User: A methionine, set between a glycine and a lysine on a strand, lies in the site where this nanobody is modelled against a bacterial CheW-like domain-containing protein.

The target sequence is: MDIFIFEAAGHNLAIEAKYVYRIADSVNIVPVPLMPSCYEGLLYYRGDLFDVIDMGRLMERDASLLHDDPVIILLKWDIGKLGLIPDRIVGMKWVEHDGASGTVIGQEGDAAKLMTPDDIWHKLTGLAYGT

The starting nanobody is: QVQLQESGGGLVQAGGSLRLSCAASGFLLSIYTYGWYRQAPGKEREFVAWIKWDGSTDYADSVKGRFTISRDNAKNTVYLQMNSLKPEDTAVYYCARGLHPRDWDDLYWGQGTQVTVSS

Here is the predicted structure of the unmutated complex.
Amino acid sequence: MDIFIFEAAGHNLAIEAKYVYRIADSVNIVPVPLMPSCYEGLLYYRGDLFDVIDMGRLMERDASLLHDDPVIILLKWDIGKLGLIPDRIVGMKWVEHDGASGTVIGQEGDAAKLMTPDDIWHKLTGLAYGT
Amino acid sequence: QVQLQESGGGLVQAGGSLRLSCAASGFLLSIYTYGWYRQAPGKEREFVAWIKWDGSTDYADSVKGRFTISRDNAKNTVYLQMNSLKPEDTAVYYCARGLHPRDWDDLYWGQGTQVTVSS
Repeated sequence: MDIFIFEAAGHNLAIEAKYVYRIADSVNIVPVPLMPSCYEGLLYYRGDLFDVIDMGRLMERDASLLHDDPVIILLKWDIGKLGLIPDRIVGMKWVEHDGASGTVIGQEGDAAKLMTPDDIWHKLTGLAYGT
Repeated sequence: QVQLQESGGGLVQAGGSLRLSCAASGFLLSIYTYGWYRQAPGKEREFVAWIKWDGSTDYADSVKGRFTISRDNAKNTVYLQMNSLKPEDTAVYYCARGLHPRDWDDLYWGQGTQVTVSS
């Protein structure tokens, strides 16, 4: 499978490339009050509404890296739409893998945790609802 | 903002060679597929070649064996080597990029470079 790899708060994370819809920049994110600190707001992009989250602050509550003019990884899958702000985009790789989430892919310093869009959404709702 | 800057176009005699370059601003060459497309006067823009992030390539039948696409990730540059040029290769050549090479609506286009092949 093809995987998209990015960095957030010192973590290398991977998502199947099939979920990556677009990479957006120079966009206007509309803030929403009373959301977790990782929630950046709403983005209207080409007819779709995306919830945008800072992945560094999702992974590490105290992460302080600021993103001037961020690059946003737009995810689109059967039941949802998310925008992810990474600290850095790493690249694409092909891996022989069956797609199990939570699996560490690669070796030591190149290791990346495979996540699904639903994993990311559940982590966000866990922060919002204290679960 | 990303920008694509084509260069290397010009006038060449039939049977000659040219090398086109596409310099990408930004760093994200390693996630994109880059392609070359061409448009002759009065015709629709047509596919020429593309190269994926993993180095895999594809070519239009009309250029296969004569044209070679390559990339240099360190320089953020994509090349089109055009050999055995014919008058019918005369067109404006566009560099384009996207995550999904089959989706023309996703392509970000350069400004183009003119290639003219004289008989």

How do the two meet?

Expert: Every structure and every effect on binding here comes from computational prediction, and none is measured. Numbering runs sequentially along each chain, with no antibody scheme.

In the binder's CDR1, Leu28 rests on target Ile89, while Ile31 lies against Phe4, Ile89, Gly91 and that methionine, Met92. Trp53 in CDR2 covers target Asp2, Met92, Lys93 and Trp94. In CDR3, Leu99 meets target Arg22 and Ile23, His100 hydrogen-bonds to the backbone of target Val20, and Asp105 and Asp106 engage target Arg46 and Arg22, respectively.

User: What does Leu99→Trp do in CDR3?

Expert: Computed binding goes down sharply from the start. Leucine fits against target Arg22 and Ile23, whereas the tryptophan variant cannot be placed reliably. The double ring may be too bulky for this spot on the strand.

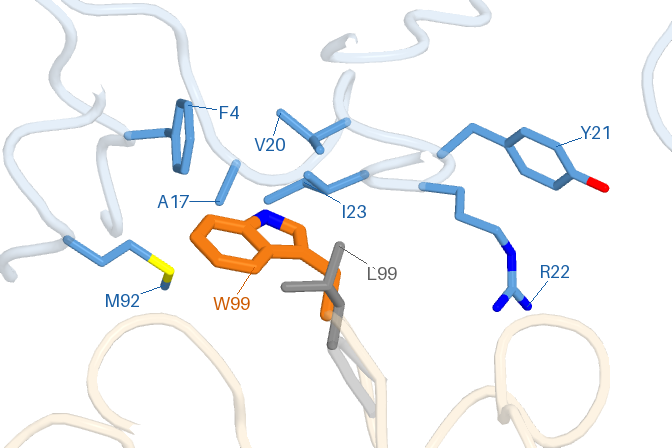
Leu99→Trp, with the old side chain in gray, the new one in orange, and target residues including Arg22, Ile23 and Met92 in blue. In every panel, a dashed line is a polar contact in that particular model; the discussion ignores those that don't recur across predictions.

User: And Ile31→Leu in CDR1?

Expert: Predicted affinity is lower, so the start remains the running best. Isoleucine sits on the nonpolar patch of target Phe4, Ile89, Gly91 and Met92, and leucine yields no dependable pose. The two are equal in size, which suggests that the position of the branch matters.

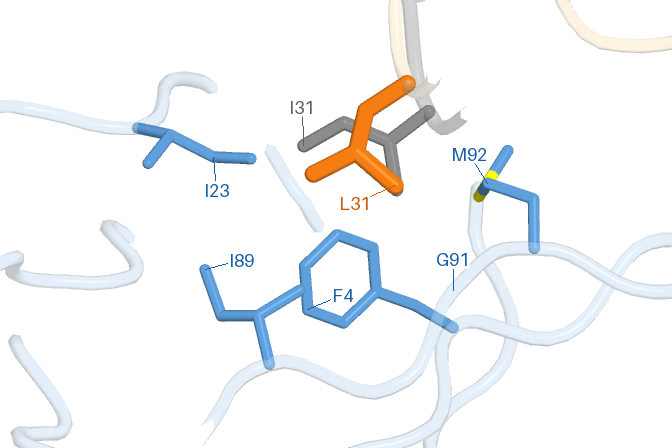
Ile31→Leu beside target Phe4, Ile89, Gly91 and Met92.

User: How does Trp53→Ile fare in CDR2?

Expert: The modelled interface deteriorates badly. Tryptophan spreads over target Asp2, Met92, Lys93 and Trp94, but with isoleucine the binder's placement is uncertain. Being hydrophobic is apparently not enough to replace a broad, flat ring.

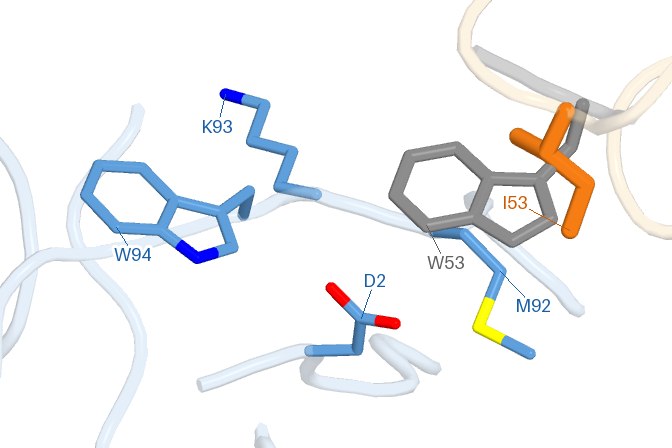
Trp53→Ile laid onto the earlier design's pose, near target Asp2, Met92, Lys93 and Trp94.

User: What about Trp53→Asn?

Expert: Predicted affinity is far lower. Asparagine could in principle hydrogen-bond with target Asp2 or the nearby backbone, yet no convincing arrangement emerges. Like isoleucine, it probably covers too little of the surface under the tryptophan.

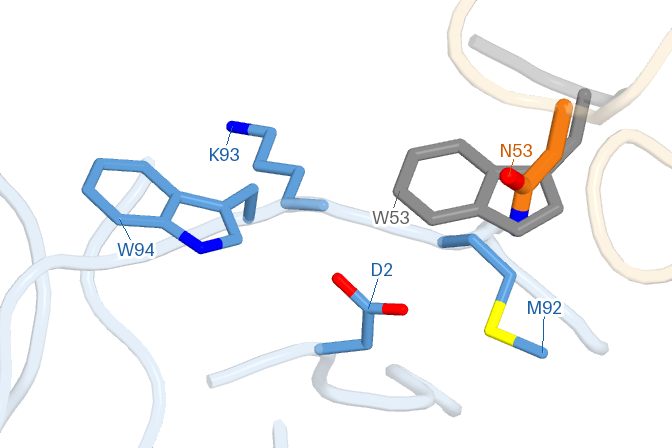
Trp53→Asn superimposed on the earlier design's pose, with target Asp2, Met92, Lys93 and Trp94.

User: And Trp53→Tyr?

Expert: Computed binding is about the same, and tryptophan stays. Tyrosine still lies on target Met92 and Lys93, and it forms hydrogen bonds to Asp2 and to the backbone of Lys93 and Trp94. These bring no net gain, so the aromatic ring may be what counts.

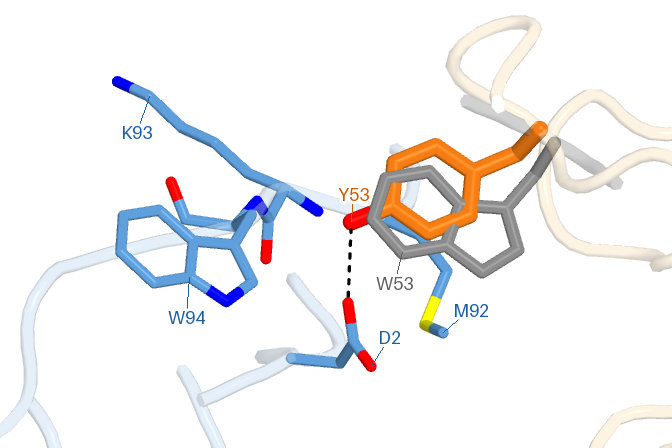
Trp53→Tyr alongside target Asp2, Met92, Lys93 and Trp94.

User: What happens with Tyr32→Glu in CDR1?

Expert: Computed binding goes down steeply. The tyrosine only grazes target Ile23, and the glutamate variant has no trustworthy pose. So faint a contact does not explain the loss; the ring might support the binder's own loops, or the new charge might be poorly tolerated.

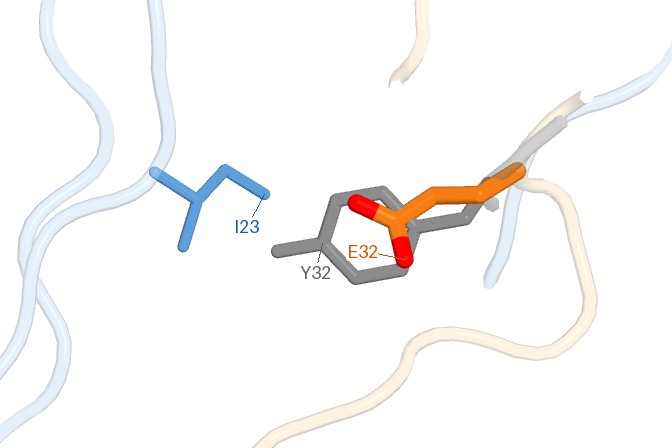
Tyr32→Glu near target Ile23.

User: How about Asp105→Gln in CDR3?

Expert: This variant has much lower predicted affinity. Aspartate hydrogen-bonds to target Arg46 through its backbone, and with glutamine the complex is too uncertain to read. Glutamine has the same backbone, so the cause may be an altered loop shape or the loss of negative charge near the target's arginines.

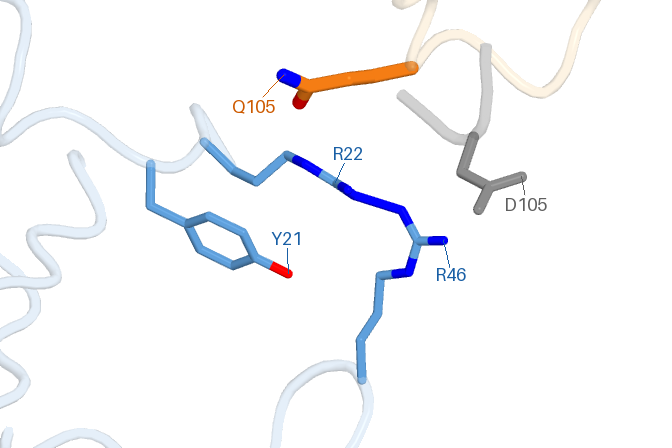
Asp105→Gln laid onto the earlier design's pose, with target Tyr21, Arg22 and Arg46.

User: What does Phe27→Tyr do in CDR1?

Expert: The modelled interface improves, and this variant becomes the running best. Phenylalanine just brushes target Ile89, whereas tyrosine settles against Val71 in a target loop. The added hydroxyl may favor a different ring position, though no hydrogen bond from it to the target appears.

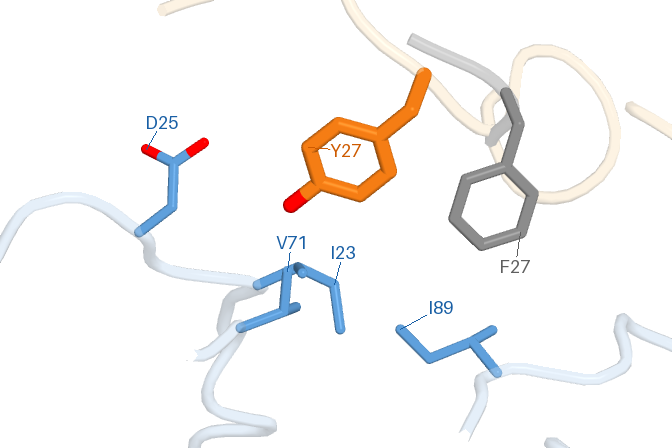
Phe27→Tyr among target Ile23, Asp25, Val71 and Ile89.

User: With Tyr27 in place, what does Ile31→Leu give?

Expert: Predicted affinity is far lower than for the running best. Here isoleucine contacts target Gly91 and Met92, and leucine again leaves the pose unresolved. Glycine has no side chain, so isoleucine's branch near the backbone plausibly suits a close fit against this strand.

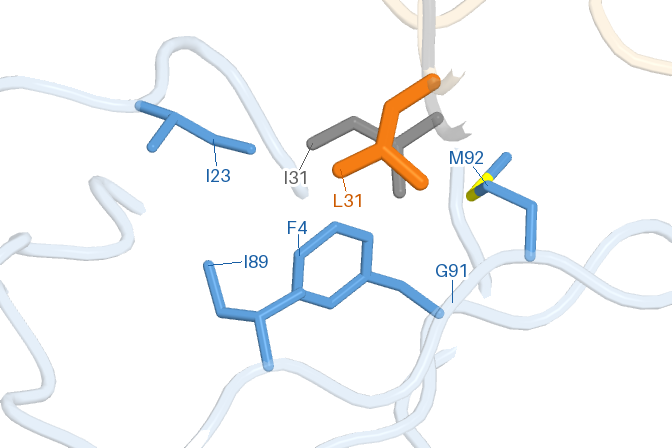
Ile31→Leu with target Phe4, Ile23, Ile89, Gly91 and Met92.

User: And Leu99→Tyr?

Expert: The modelled interface deteriorates severely. Leucine's contacts with target Arg22 and Ile23 give way to an uncertain placement. As with tryptophan, a rigid aromatic side chain may not fit the space.

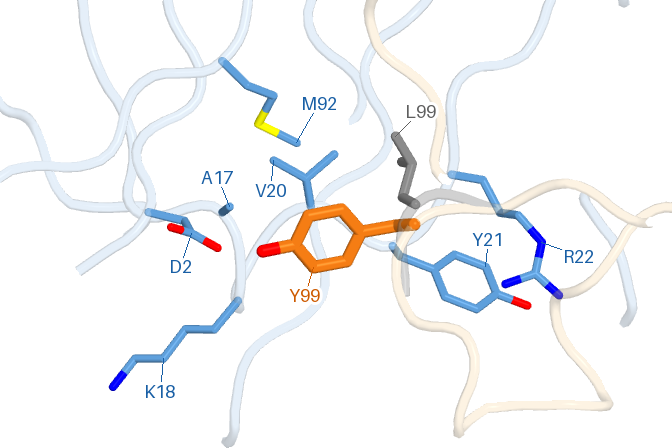
Leu99→Tyr overlaid on the earlier design's pose, near target Val20, Tyr21, Arg22 and Met92.

User: What about Leu99→Asn?

Expert: Computed binding goes down a long way, with no credible pose. Asparagine is close to leucine in size, so bulk cannot be the whole story. Its polar amide is probably a poor partner for target Ile23 and the hydrocarbon stretch of Arg22, where leucine rests.

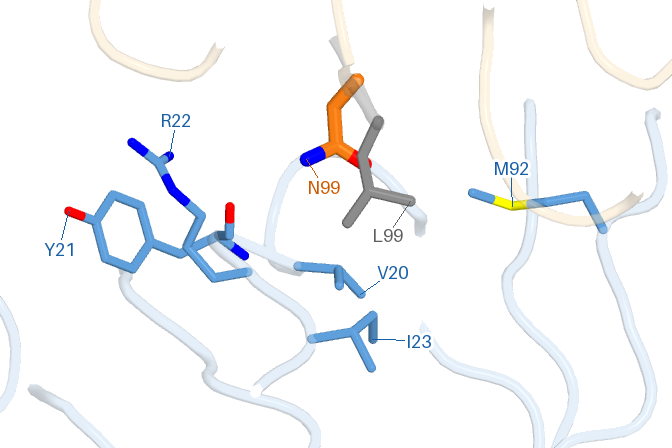
Leu99→Asn laid onto the earlier design's pose, beside target Val20, Arg22, Ile23 and Met92.

User: How does Trp53→Phe compare?

Expert: Predicted affinity is essentially unchanged, and the running best keeps tryptophan. Phenylalanine retains the contacts with target Asp2, Met92 and Lys93 but gives up Trp94. All three aromatics perform alike, unlike isoleucine and asparagine, which points to a flat ring as the requirement.

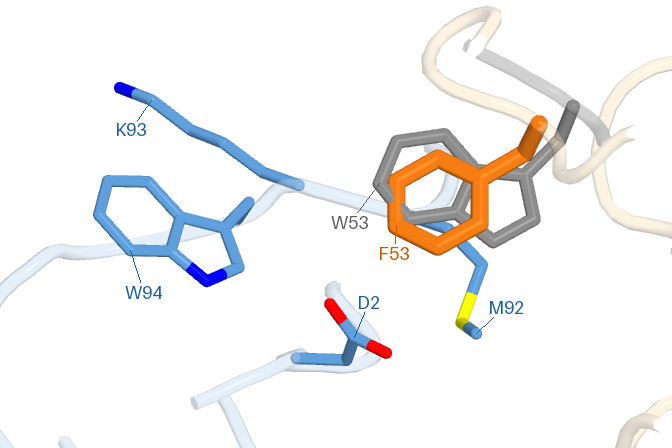
Trp53→Phe next to target Asp2, Met92, Lys93 and Trp94.

User: What comes of Tyr27→Leu?

Expert: Computed binding holds roughly level, so Tyr27 stays. Leucine loses the contact with target Val71 and finds no lasting replacement. That contact alone is therefore unlikely to explain tyrosine's advantage over phenylalanine.

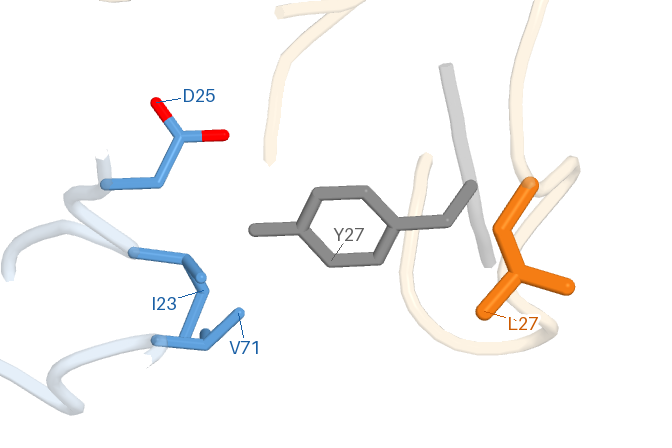
Tyr27→Leu with target Ile23, Asp25 and Val71.

User: And Leu99→Trp on the design carrying Tyr27?

Expert: Once more, predicted affinity is much lower. Leucine lies on target Arg22 and Ile23, while tryptophan gives no reliable complex. The change in CDR1 does not seem to make a large ring here any easier to accommodate.

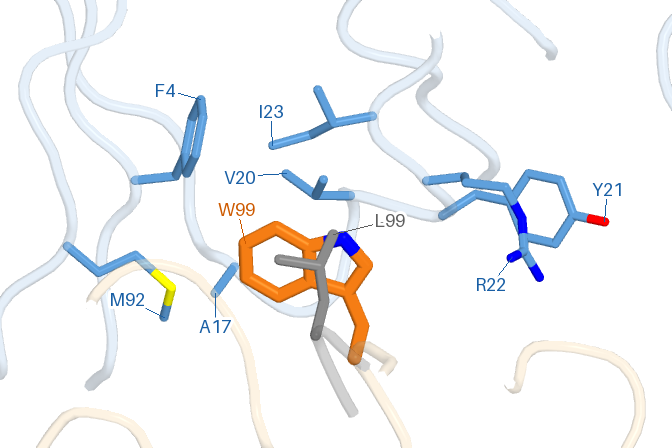
Leu99→Trp amid target Phe4, Val20, Arg22, Ile23 and Met92.

User: What does Leu107→Tyr do in CDR3?

Expert: Computed binding goes up, and Tyr107 joins Tyr27 in the running best. Leucine has no consistent target partner, but tyrosine leans on Arg46 in a target loop, and aromatic rings generally pair well with arginine's flat, charged end.

Other contacts shift too. Binder Leu99 gains target Val20 and Met92, and His100 adds a hydrogen bond to the backbone of Ala17 in a target helix. Meanwhile, target Arg22 loses its packing and salt bridge with binder Asp106, along with a hydrogen bond to the backbone of Asp105. The gain may owe as much to this rearrangement as to the ring.

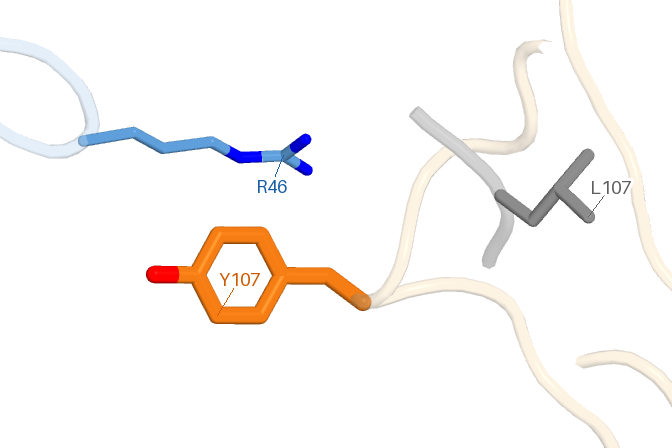
Leu107→Tyr near target Arg46, with the old binder laid onto the new pose.

User: How about Leu29→Phe in CDR1?

Expert: Predicted affinity is higher, and the change is kept. Neither side chain stays in touch with the target, so the contacts do not explain the result. An effect on the shape of CDR1 is one possibility.

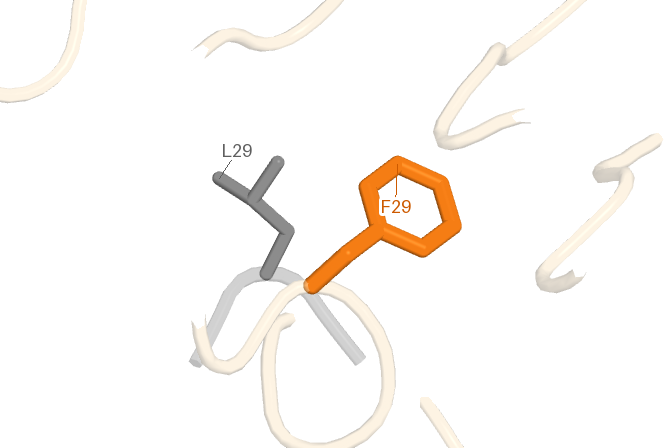
Leu29→Phe, with no target residue close enough to be drawn.

User: Which design is best overall?

Expert: It is the variant combining Phe27→Tyr, Leu107→Tyr and Leu29→Phe. Its predicted affinity is far higher than the start's, though confidence in the modelled interface is moderate.

Its sequence is: QVQLQESGGGLVQAGGSLRLSCAASGYLFSIYTYGWYRQAPGKEREFVAWIKWDGSTDYADSVKGRFTISRDNAKNTVYLQMNSLKPEDTAVYYCARGLHPRDWDDYYWGQGTQVTVSS

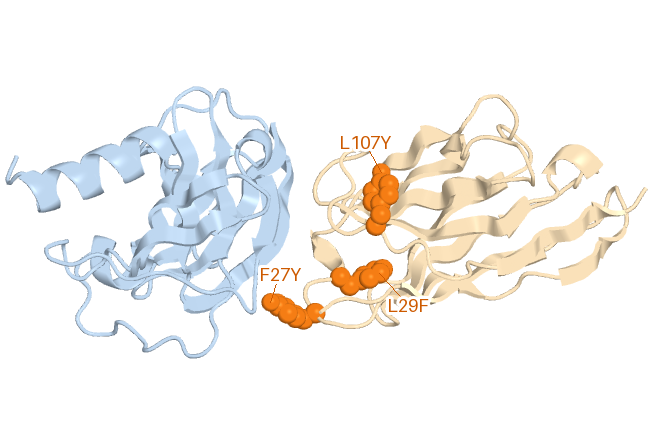
The whole final complex, with the target in pale blue, the binder in pale orange, and side chains that differ from the start as orange spheres.

User: What does this target want from a binder?

Expert: The predictions favor closely fitted side chains on the target's strands: binder Ile31 against Gly91 and Met92, an aromatic ring at binder position 53 over Asp2, Met92 and Lys93, and binder Leu99 against Arg22, Ile23 and the adjoining Val20. Beside these, binder Leu28 meets target Ile89 and Tyr27 meets target Val71, although leucine does about as well at position 27.

Polar contacts complete the best model. Binder His100 hydrogen-bonds to the target backbone at Ala17 and Val20, and salt bridges join binder Lys52 to target Asp2 and binder Asp103 to target Arg22, on which binder Asp105 also rests. The binder's Phe29 and Tyr107 are favored too, though neither has a steady target contact in that model.

The changes to avoid in the binder, as far as computed binding goes, are leucine at 31, glutamate at 32, isoleucine or asparagine at 53, glutamine at 105, and a large aromatic or a polar amide at 99.